# Side-chain substitutions in a minibinder against a VOC domain-containing protein

Our target is a VOC domain-containing protein from Pseudomonadota.

Target sequence: MTLKIGSELTCSMGVTDMTASIAWYERVMGCALLYRVDEIGWCELSTPMAGVNIGLSQLETVMQGGGATNVFEVADIEAAKAHLDAEGVRQDGDIQHVPGLVRLITFYDPDGNAFMFSQSEMSS

Starting minibinder: SELAARRADLAKWLRLEEGRELRFQAFSYARLVFKAARETGDPTALEKLRAFTDILVERMEAIQRQ

The predicted pose of the binder on its target:
Amino acid sequence: MTLKIGSELTCSMGVTDMTASIAWYERVMGCALLYRVDEIGWCELSTPMAGVNIGLSQLETVMQGGGATNVFEVADIEAAKAHLDAEGVRQDGDIQHVPGLVRLITFYDPDGNAFMFSQSEMSS
Amino acid sequence: SELAARRADLAKWLRLEEGRELRFQAFSYARLVFKAARETGDPTALEKLRAFTDILVERMEAIQRQ
């Protein structure tokens, strides 16, 4: 028996200010709001990657660390970092370079949920 | 009304660690009904979610009595 998974993934994370977080994800990550249900403190956002959505869960407090770090590939990490800088996004240092393999940058949403952008240096 | 107050209590409780499991159940149901609404044009997604929240209210209150 082989596990069969559908074509969609929702990556969920906690936020303390739903409206501000939606705007941040729209502005910084190129997301778009699909629906919002304040009765349960939940919304779902599409991302630029087809089939991958972000879910935001309204919480009183958001624990720092310990959650997943979602990694999005980018074609031009220098342009991506310039975008993060222009938007004032909190980042973990500069672009990290693993020669011949990858360039990486870690950044955070307003509640400290972690992401990375990566650019492969391996030939396609 | 009393039902409205109980629903407001649910919304607050779902923000807390104690409500974590019911919160995920609510999210799972919301994803199903809104996905179906997008695919079929069903206008009743919010109505269905609200009916489910009344079930969640009962479950929250049962947990709180333990």
């Amino acid at each position: 028996m082989t596990l069969k998974i559908g074509s969609e993934l929702t990556c969920s994370m906690g936020v303390t200010d739903m409206t501000a977080s939606i705007a941040w994800y729209e502005r910084v990550m190129g997301c778009a709001l699909l629906y919002r249900v304040d009765e349960i403190g939940w919304c779902e956002l599409s991302t630029p990657m087809a089939g991958v959505n972000i879910g935001l869960s309204q919480l009183e407090t958001v624990m720092q660390g310990g959650g997943a770090t979602n990694v999005f590939e980018v074609a031009d990490i220098e342009a991506a970092k310039a975008h993060l800088d222009a938007e004032g996004v909190r980042q973990d240092g500069d672009i990290q370079h693993v020669p011949g393999l990858v360039r990486l940058i870690t950044f955070y949403d307003p509640d400290g949920n972690a992401f990375m952008f990566s650019q492969s240096e391996m030939s396609s | 009304s009393e039902l409205a107050a109980r629903r407001a209590d649910l919304a607050k409780w779902l923000r807390l660690e104690e409500g974590r499991e019911l919160r995920f159940q609510a999210f799972s149901y919301a994803r199903l009904v809104f996905k179906a609404a997008r695919e079929t044009g069903d206008p009743t997604a919010l109505e269905k979610l609200r009916a489910f929240t009344d079930i969640l209210v009962e479950r929250m209150e049962a947990i709180q009595r333990q």

Every structure here is computed rather than measured, and every effect on binding is a judgment drawn from how a prediction rates the interface.

## Trp23, Met27 and Ile49

We begin by giving the binder tryptophan in place of Arg23, methionine in place of Phe27 and isoleucine in place of Leu49. This mutant comes out behind in the prediction, so the starting design remains our incumbent, the best so far.

On helix 2, Trp23 trades the arginine's contact with target Leu59 for Ile40, Trp42 and Ser57, and hydrogen-bonds to the Ile40 backbone. But Met27 lets go of target Ser57, and Ile49, on helix 3, of target Ile40. The whole binder shifts, and helix 1 gains some contacts while its Leu14 leaves target Ile40 and its Arg15 leaves target Gln58 and Leu59. The new packing may not repay what it displaces.

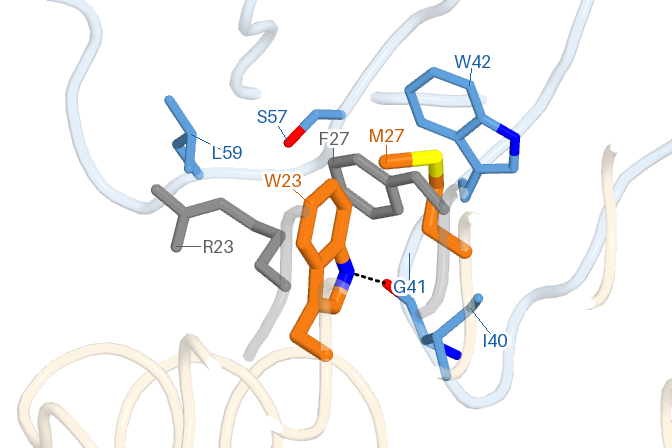
Tryptophan in place of Arg23 and methionine in place of Phe27 near target Ile40, Trp42, Ser57 and Leu59, with old side chains gray, new ones orange and target residues blue. Throughout, dashed lines are the polar contacts of just the one model drawn; the description keeps to bonds found in a majority of the models.

## Pro15, Gly23 and Ile27

Proline in place of Arg15, glycine in place of Arg23 and isoleucine in place of Phe27 are together predicted to be strongly deleterious. No reliable placement emerges, so we reason from the incumbent. There Arg15, on helix 1, lies along target Gln58, Leu59 and Glu60, holding Glu60 through a salt bridge and a backbone hydrogen bond. Proline removes the charge, and both proline and glycine tend to destabilize helices.

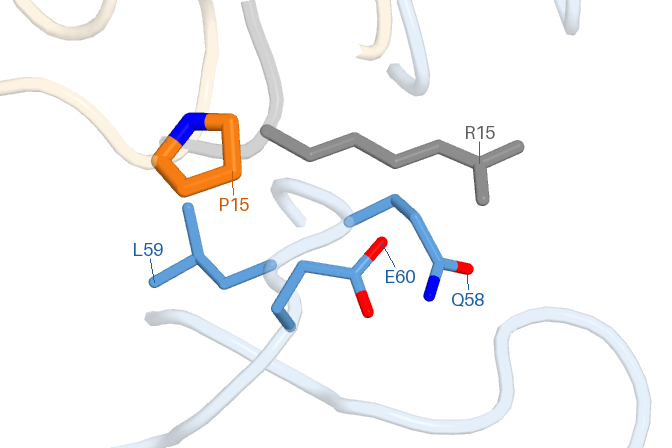
Proline in place of Arg15, overlaid on the incumbent's pose beside target Gln58, Leu59 and Glu60.

## Leu23, Tyr30 and Ser38

Now take leucine in place of Arg23, tyrosine in place of Ala30 and serine in place of Arg38, all on helix 2. The mutant is predicted to bind much worse, and its position is uncertain. Ala30 only grazes target Tyr35, Ile40 and Trp42, but that need not mean a ring fits there. Losing arginines may also hurt against this acidic surface.

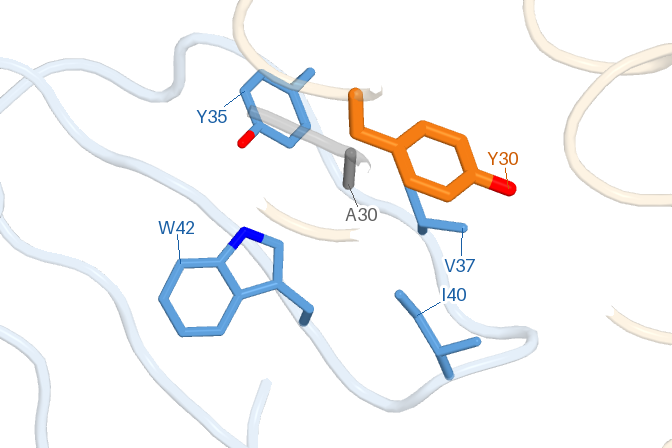
Tyrosine in place of Ala30, with target Tyr35, Val37, Ile40 and Trp42.

## Leu11, Glu15 and Pro27

With leucine in place of Ala11, glutamate in place of Arg15 and proline in place of Phe27, the binder comes out behind in the prediction. Its docking is unresolved. Ala11 only brushes target Glu39, so the likelier culprits are an acid where Arg15 pairs with target Glu60, and a mid-helix proline where Phe27 covers target Trp42 and Ser57.

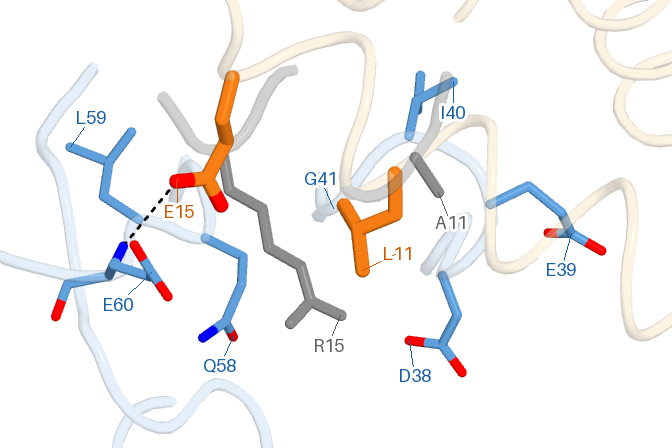
Glutamate in place of Arg15 and leucine in place of Ala11, near target Glu39 and Glu60.

## Phe23, Glu26 and Gln30

Next come phenylalanine in place of Arg23, glutamate in place of Ala26 and glutamine in place of Ala30. The set is predicted to be very harmful, and gives no trustworthy complex. Both alanines face target Ile40, so longer polar side chains may crowd a hydrophobic patch.

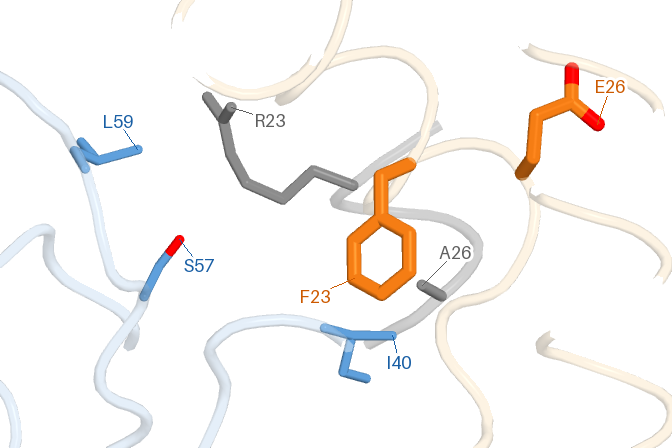
Phenylalanine in place of Arg23 and glutamate in place of Ala26, overlaid on the incumbent's pose near target Ile40, Ser57 and Leu59.

## Phe14, Thr23 and Glu46

Phenylalanine in place of Leu14, threonine in place of Arg23 and glutamate in place of Leu46 leave the mutant far behind in the prediction. In the incumbent, Leu14 rests on target Ile40 and Arg23 on target Leu59, while Leu46 has no consistent partner. Disturbed packing could be responsible, but without a dependable pose we cannot tell.

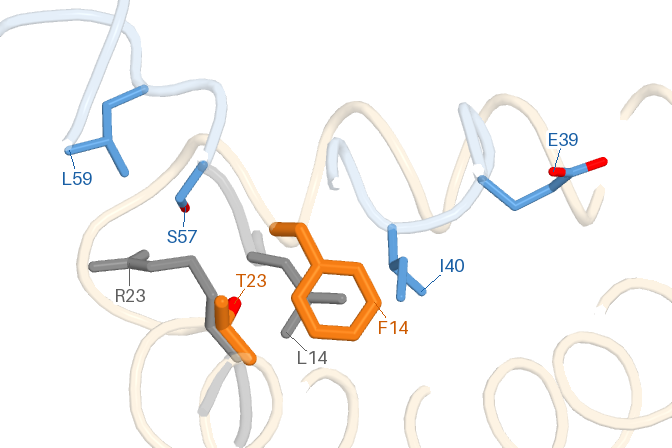
Phenylalanine in place of Leu14 and threonine in place of Arg23, near target Ile40 and Leu59.

## Glu26, Phe49 and Glu50

Consider glutamate in place of Ala26, phenylalanine in place of Leu49 and glutamate in place of Arg50. Predicted binding is much worse, with no settled arrangement. Each substitution is suspect: Glu26 puts charge by target Ile40, Phe49 adds bulk over target Val37 and Ile40, and Glu50 turns a salt bridge with target Glu39 into likely repulsion.

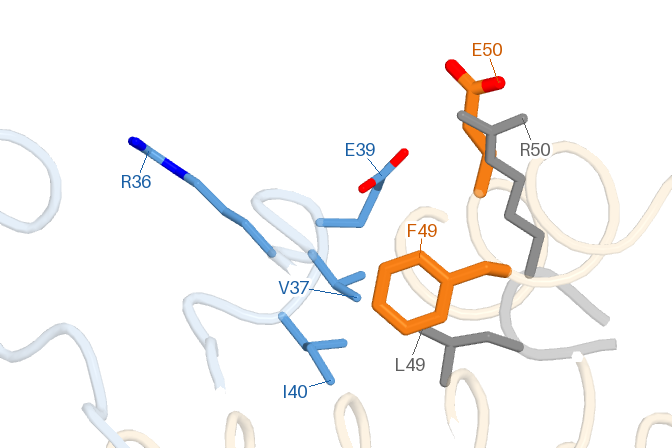
Phenylalanine in place of Leu49 and glutamate in place of Arg50, overlaid on the incumbent's pose near target Val37, Glu39 and Ile40.

## Phe10

Phenylalanine in place of Leu10, on helix 1, is predicted to be beneficial, and this mutant becomes the incumbent. Neither side chain holds a lasting contact with the target. Elsewhere, binder Lys35 now meets target Glu8, and binder Arg38 meets target Leu34. The ring may adjust how the helices sit together, though the contacts do not show how.

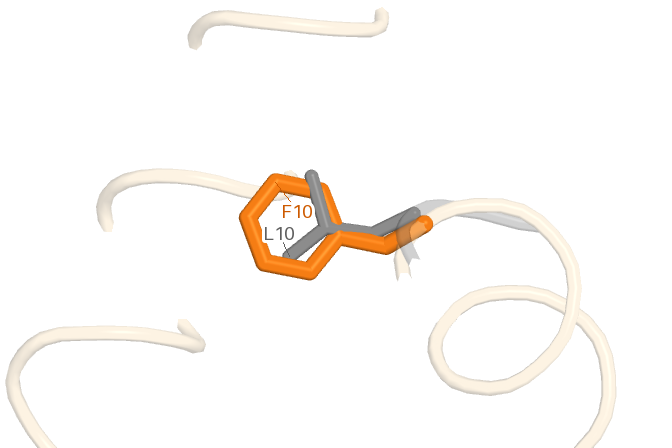
Phenylalanine in place of Leu10, with no target residue close enough to draw.

## Glu35

On that background, glutamate in place of Lys35 is predicted to be severely deleterious. The lysine, on helix 2, lies against target Glu8, whereas the mutant cannot be placed with confidence. Since this substitution comes alone, repulsion between the acids is a reasonable inference.

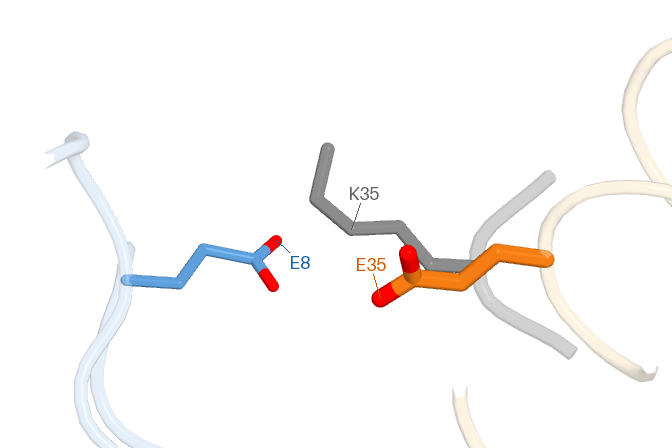
Glutamate in place of Lys35, beside target Glu8.

## Gln24, Asn27 and Asp46

Here we have glutamine in place of Phe24, asparagine in place of Phe27 and aspartate in place of Leu46. The mutant comes out ahead in the prediction, and all three pass into the incumbent.

Asn27 stays against target Trp42 and hydrogen-bonds to target Ser57, where phenylalanine offers only packing. Positions 24 and 46 give up glancing contacts with target Ser12 and Val37, respectively. A polar partner for Ser57 is an attractive explanation, but no substitution is isolated.

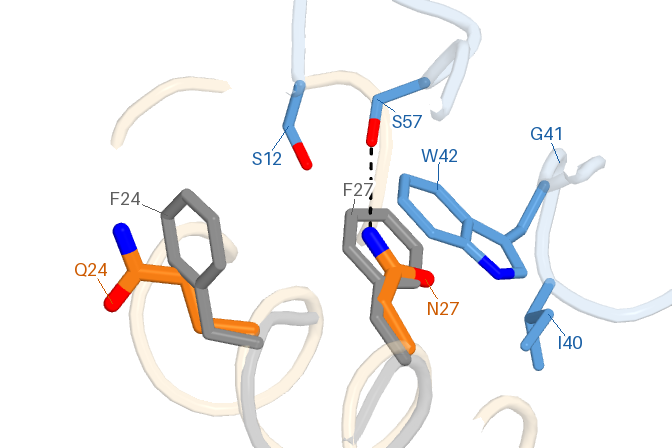
Asparagine in place of Phe27 and glutamine in place of Phe24, near target Ser12, Trp42 and Ser57.

## Ile27, Tyr34 and His35

Isoleucine in place of Asn27, tyrosine in place of Phe34 and histidine in place of Lys35 are predicted to be neutral as a set, so the incumbent stays. Ile27 keeps target Trp42 but loses the hydrogen bond. Tyr34 covers target Tyr35 and Val37, as phenylalanine does. His35 exchanges a salt bridge with target Glu8 for a hydrogen bond to target Glu44. Binder Arg31 loses packing against target Thr10, while the binder's own Glu39 no longer sits near the like-charged target Glu8. Gains and losses may cancel.

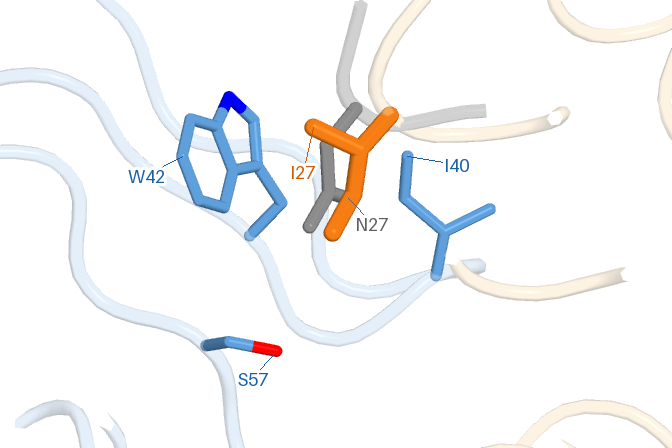
Isoleucine in place of Asn27, with target Ile40, Trp42 and Ser57.

## Lys15

Lysine in place of Arg15 is predicted to be harmless, but offers no gain and is not kept. It preserves the packing along target Gln58, Leu59 and Glu60 and the backbone hydrogen bond, without the salt bridge. That bridge seems dispensable, at least while a long, positive side chain remains.

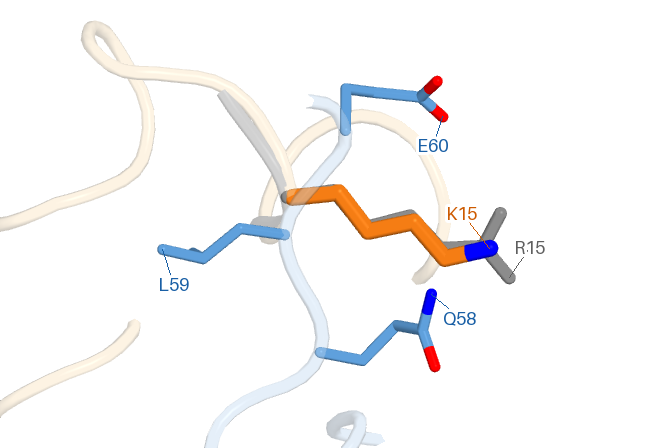
Lysine in place of Arg15, beside target Gln58, Leu59 and Glu60.

## Gln27, Leu46 and Val49

With glutamine in place of Asn27, leucine in place of Asp46 and valine in place of Leu49, the mutant is predicted to bind better and takes over as incumbent.

The longer amide at 27 still rests on target Trp42 and hydrogen-bonds to Ser57. The restored Leu46 joins Val49 on target Val37, a natural hydrophobic match. Binder Arg38 gains a salt bridge with target Glu8, binder Arg50 adds packing against target Glu39, and binder Glu39 is no longer close to target Glu8. Packing and charge pairing may both contribute, and the credit belongs to the set.

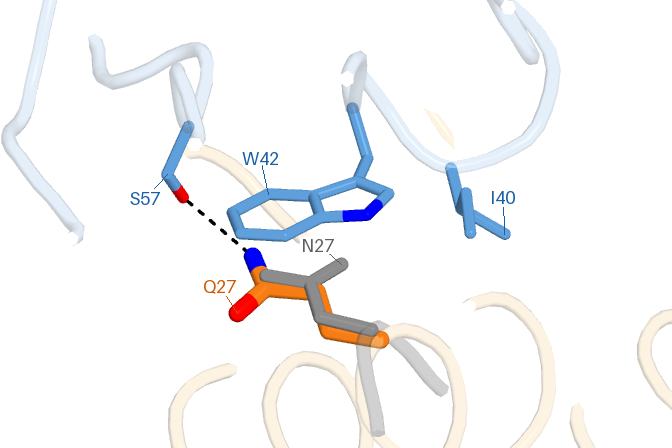
Glutamine in place of Asn27, with target Ile40, Trp42 and Ser57.

## Tyr15

Tyrosine in place of Arg15 is predicted to be very harmful. Like lysine, it keeps the packing on target Gln58, Leu59 and Glu60 and the backbone hydrogen bond, and loses the salt bridge. So the contacts do not explain why the two fare differently. Perhaps positive charge near Glu60 matters even without a direct bridge.

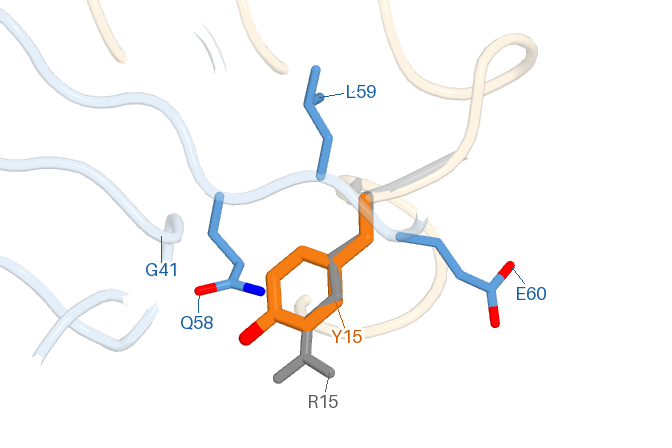
Tyrosine in place of Arg15, beside target Gln58, Leu59 and Glu60.

## Val34, Phe49 and Asn50

Now we see valine in place of Phe34, phenylalanine in place of Val49 and asparagine in place of Arg50. This mutant comes out far behind in the prediction. Val34 reaches target Tyr35 but not Val37, and Asn50 loses the packing and salt bridge with target Glu39. Binder Lys35 and Arg38 loosen their hold on target Glu8, and Leu46 leaves target Val37. Phe49 adds contact with target Ile40, apparently too little to compensate.

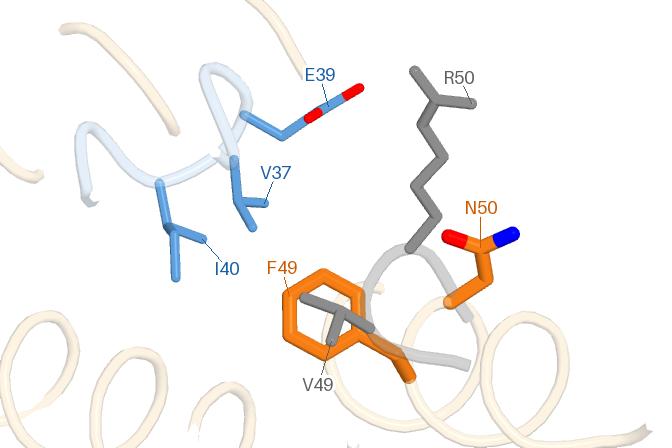
Phenylalanine in place of Val49 and asparagine in place of Arg50, near target Val37, Glu39 and Ile40.

## Phe16, Ile26 and Tyr31

Phenylalanine in place of Leu16, isoleucine in place of Ala26 and tyrosine in place of Arg31 are predicted to be strongly deleterious, leaving the binding mode undefined. In the incumbent, Arg31 on helix 2 hydrogen-bonds to target Thr10, lies on Trp42 and forms a salt bridge with Glu44. Tyrosine is unlikely to do all that. Extra bulk may also interfere where Leu16, in a loop, meets target Glu60 and Ala26 meets target Ile40.

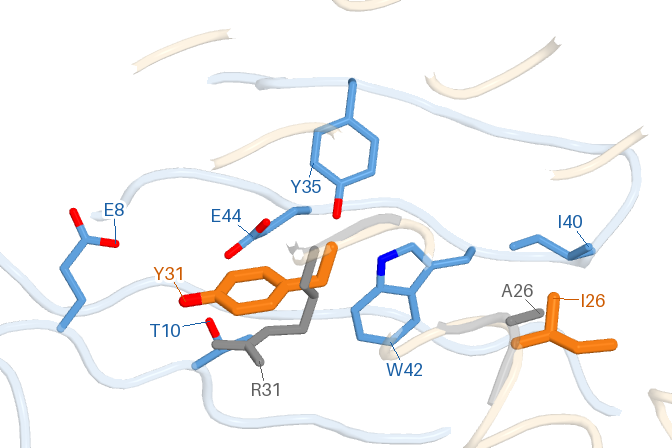
Tyrosine in place of Arg31 and isoleucine in place of Ala26, near target Thr10, Ile40, Trp42 and Glu44.

## Met34, Leu49 and Ile53

Take methionine in place of Phe34, leucine in place of Val49 and isoleucine in place of Thr53. The combination is predicted to be neutral, and the incumbent stands. Met34 retains target Tyr35 but not Val37, while positions 49 and 53 keep target Val37 and Ile40, respectively. The binder also loses its Arg38 salt bridge and packing from Leu46 and Arg50. Larger hydrophobic side chains on helix 3 may offset this, though the contacts leave that open.

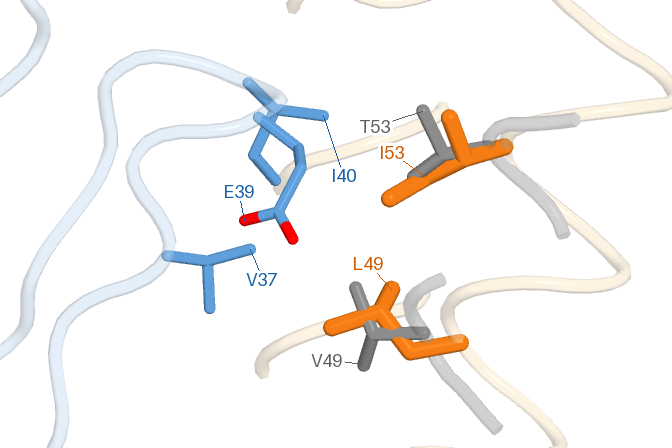
Isoleucine in place of Thr53 and leucine in place of Val49, near target Val37, Glu39 and Ile40.

## Glu34

With glutamate in place of Phe34, the mutant is predicted to bind much worse. Glu34 still touches target Tyr35, but both it and binder Val49 lose target Val37. Methionine also misses Val37, within a neutral mutant, so the trouble here may be charge on a hydrophobic strand surface.

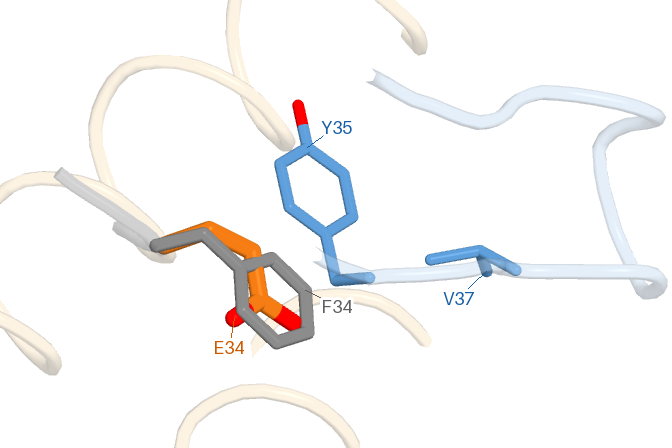
Glutamate in place of Phe34, with target Tyr35 and Val37.

## Gly15, Tyr23 and Gln31

Glycine in place of Arg15, tyrosine in place of Arg23 and glutamine in place of Arg31 are predicted to be highly harmful together. No convincing complex appears. The incumbent's arginines engage target Glu60, Leu59 and Glu44, respectively, so the mutant probably sacrifices both packing and charge complementarity.

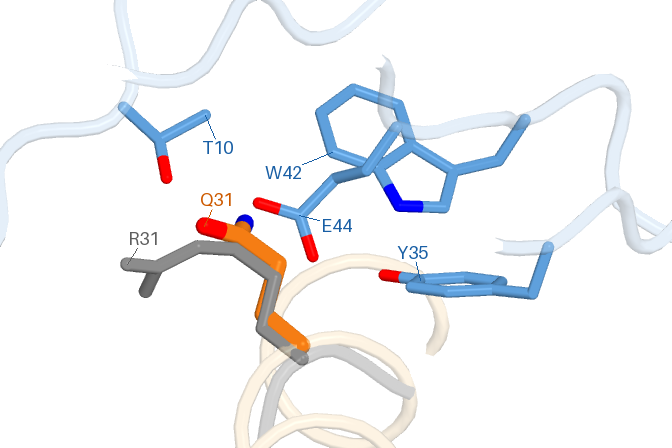
Glutamine in place of Arg31, with target Thr10, Tyr35, Trp42 and Glu44.

## The design and what this target wants

The best design overall is our standing incumbent, with phenylalanine in place of Leu10, glutamine in place of both Phe24 and Phe27, and valine in place of Leu49. It is predicted to bind far better than the start, through a confidently modelled interface.

Its sequence: SELAARRADFAKWLRLEEGRELRQQAQSYARLVFKAARETGDPTALEKVRAFTDILVERMEAIQRQ

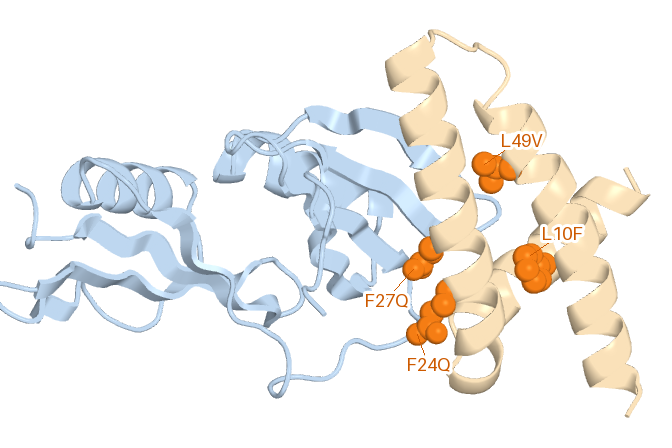
The whole complex, with the target pale blue, the binder pale orange and side chains that differ from the start as orange spheres.

The predictions favor positive side chains facing the target's acids: binder Arg15 at Glu60, Arg31 at Glu44, Lys35 and Arg38 at Glu8, and Arg50 at Glu39. The evidence is cleanest at 15, where lysine also serves, and at 35. Every mutant replacing binder Arg23 falls behind too, though always with other substitutions present.

They also favor hydrophobic cover for target Tyr35, Val37 and Ile40. On the binder, that means a large uncharged residue at 34, leucine at 14 and 46, valine or leucine at 49, threonine or isoleucine at 53, and probably alanine at 26 and 30. At 27, the favored designs carry an amide that rests on target Trp42 and hydrogen-bonds to Ser57. Phenylalanine at 10 appears to help indirectly.

Finally, the predictions argue against glutamate at binder positions 34 and 35 and tyrosine at 15. Less directly, they warn against acids at 15, 26 and 50, proline or glycine in the contacting helices, and added bulk where a small side chain already meets the target.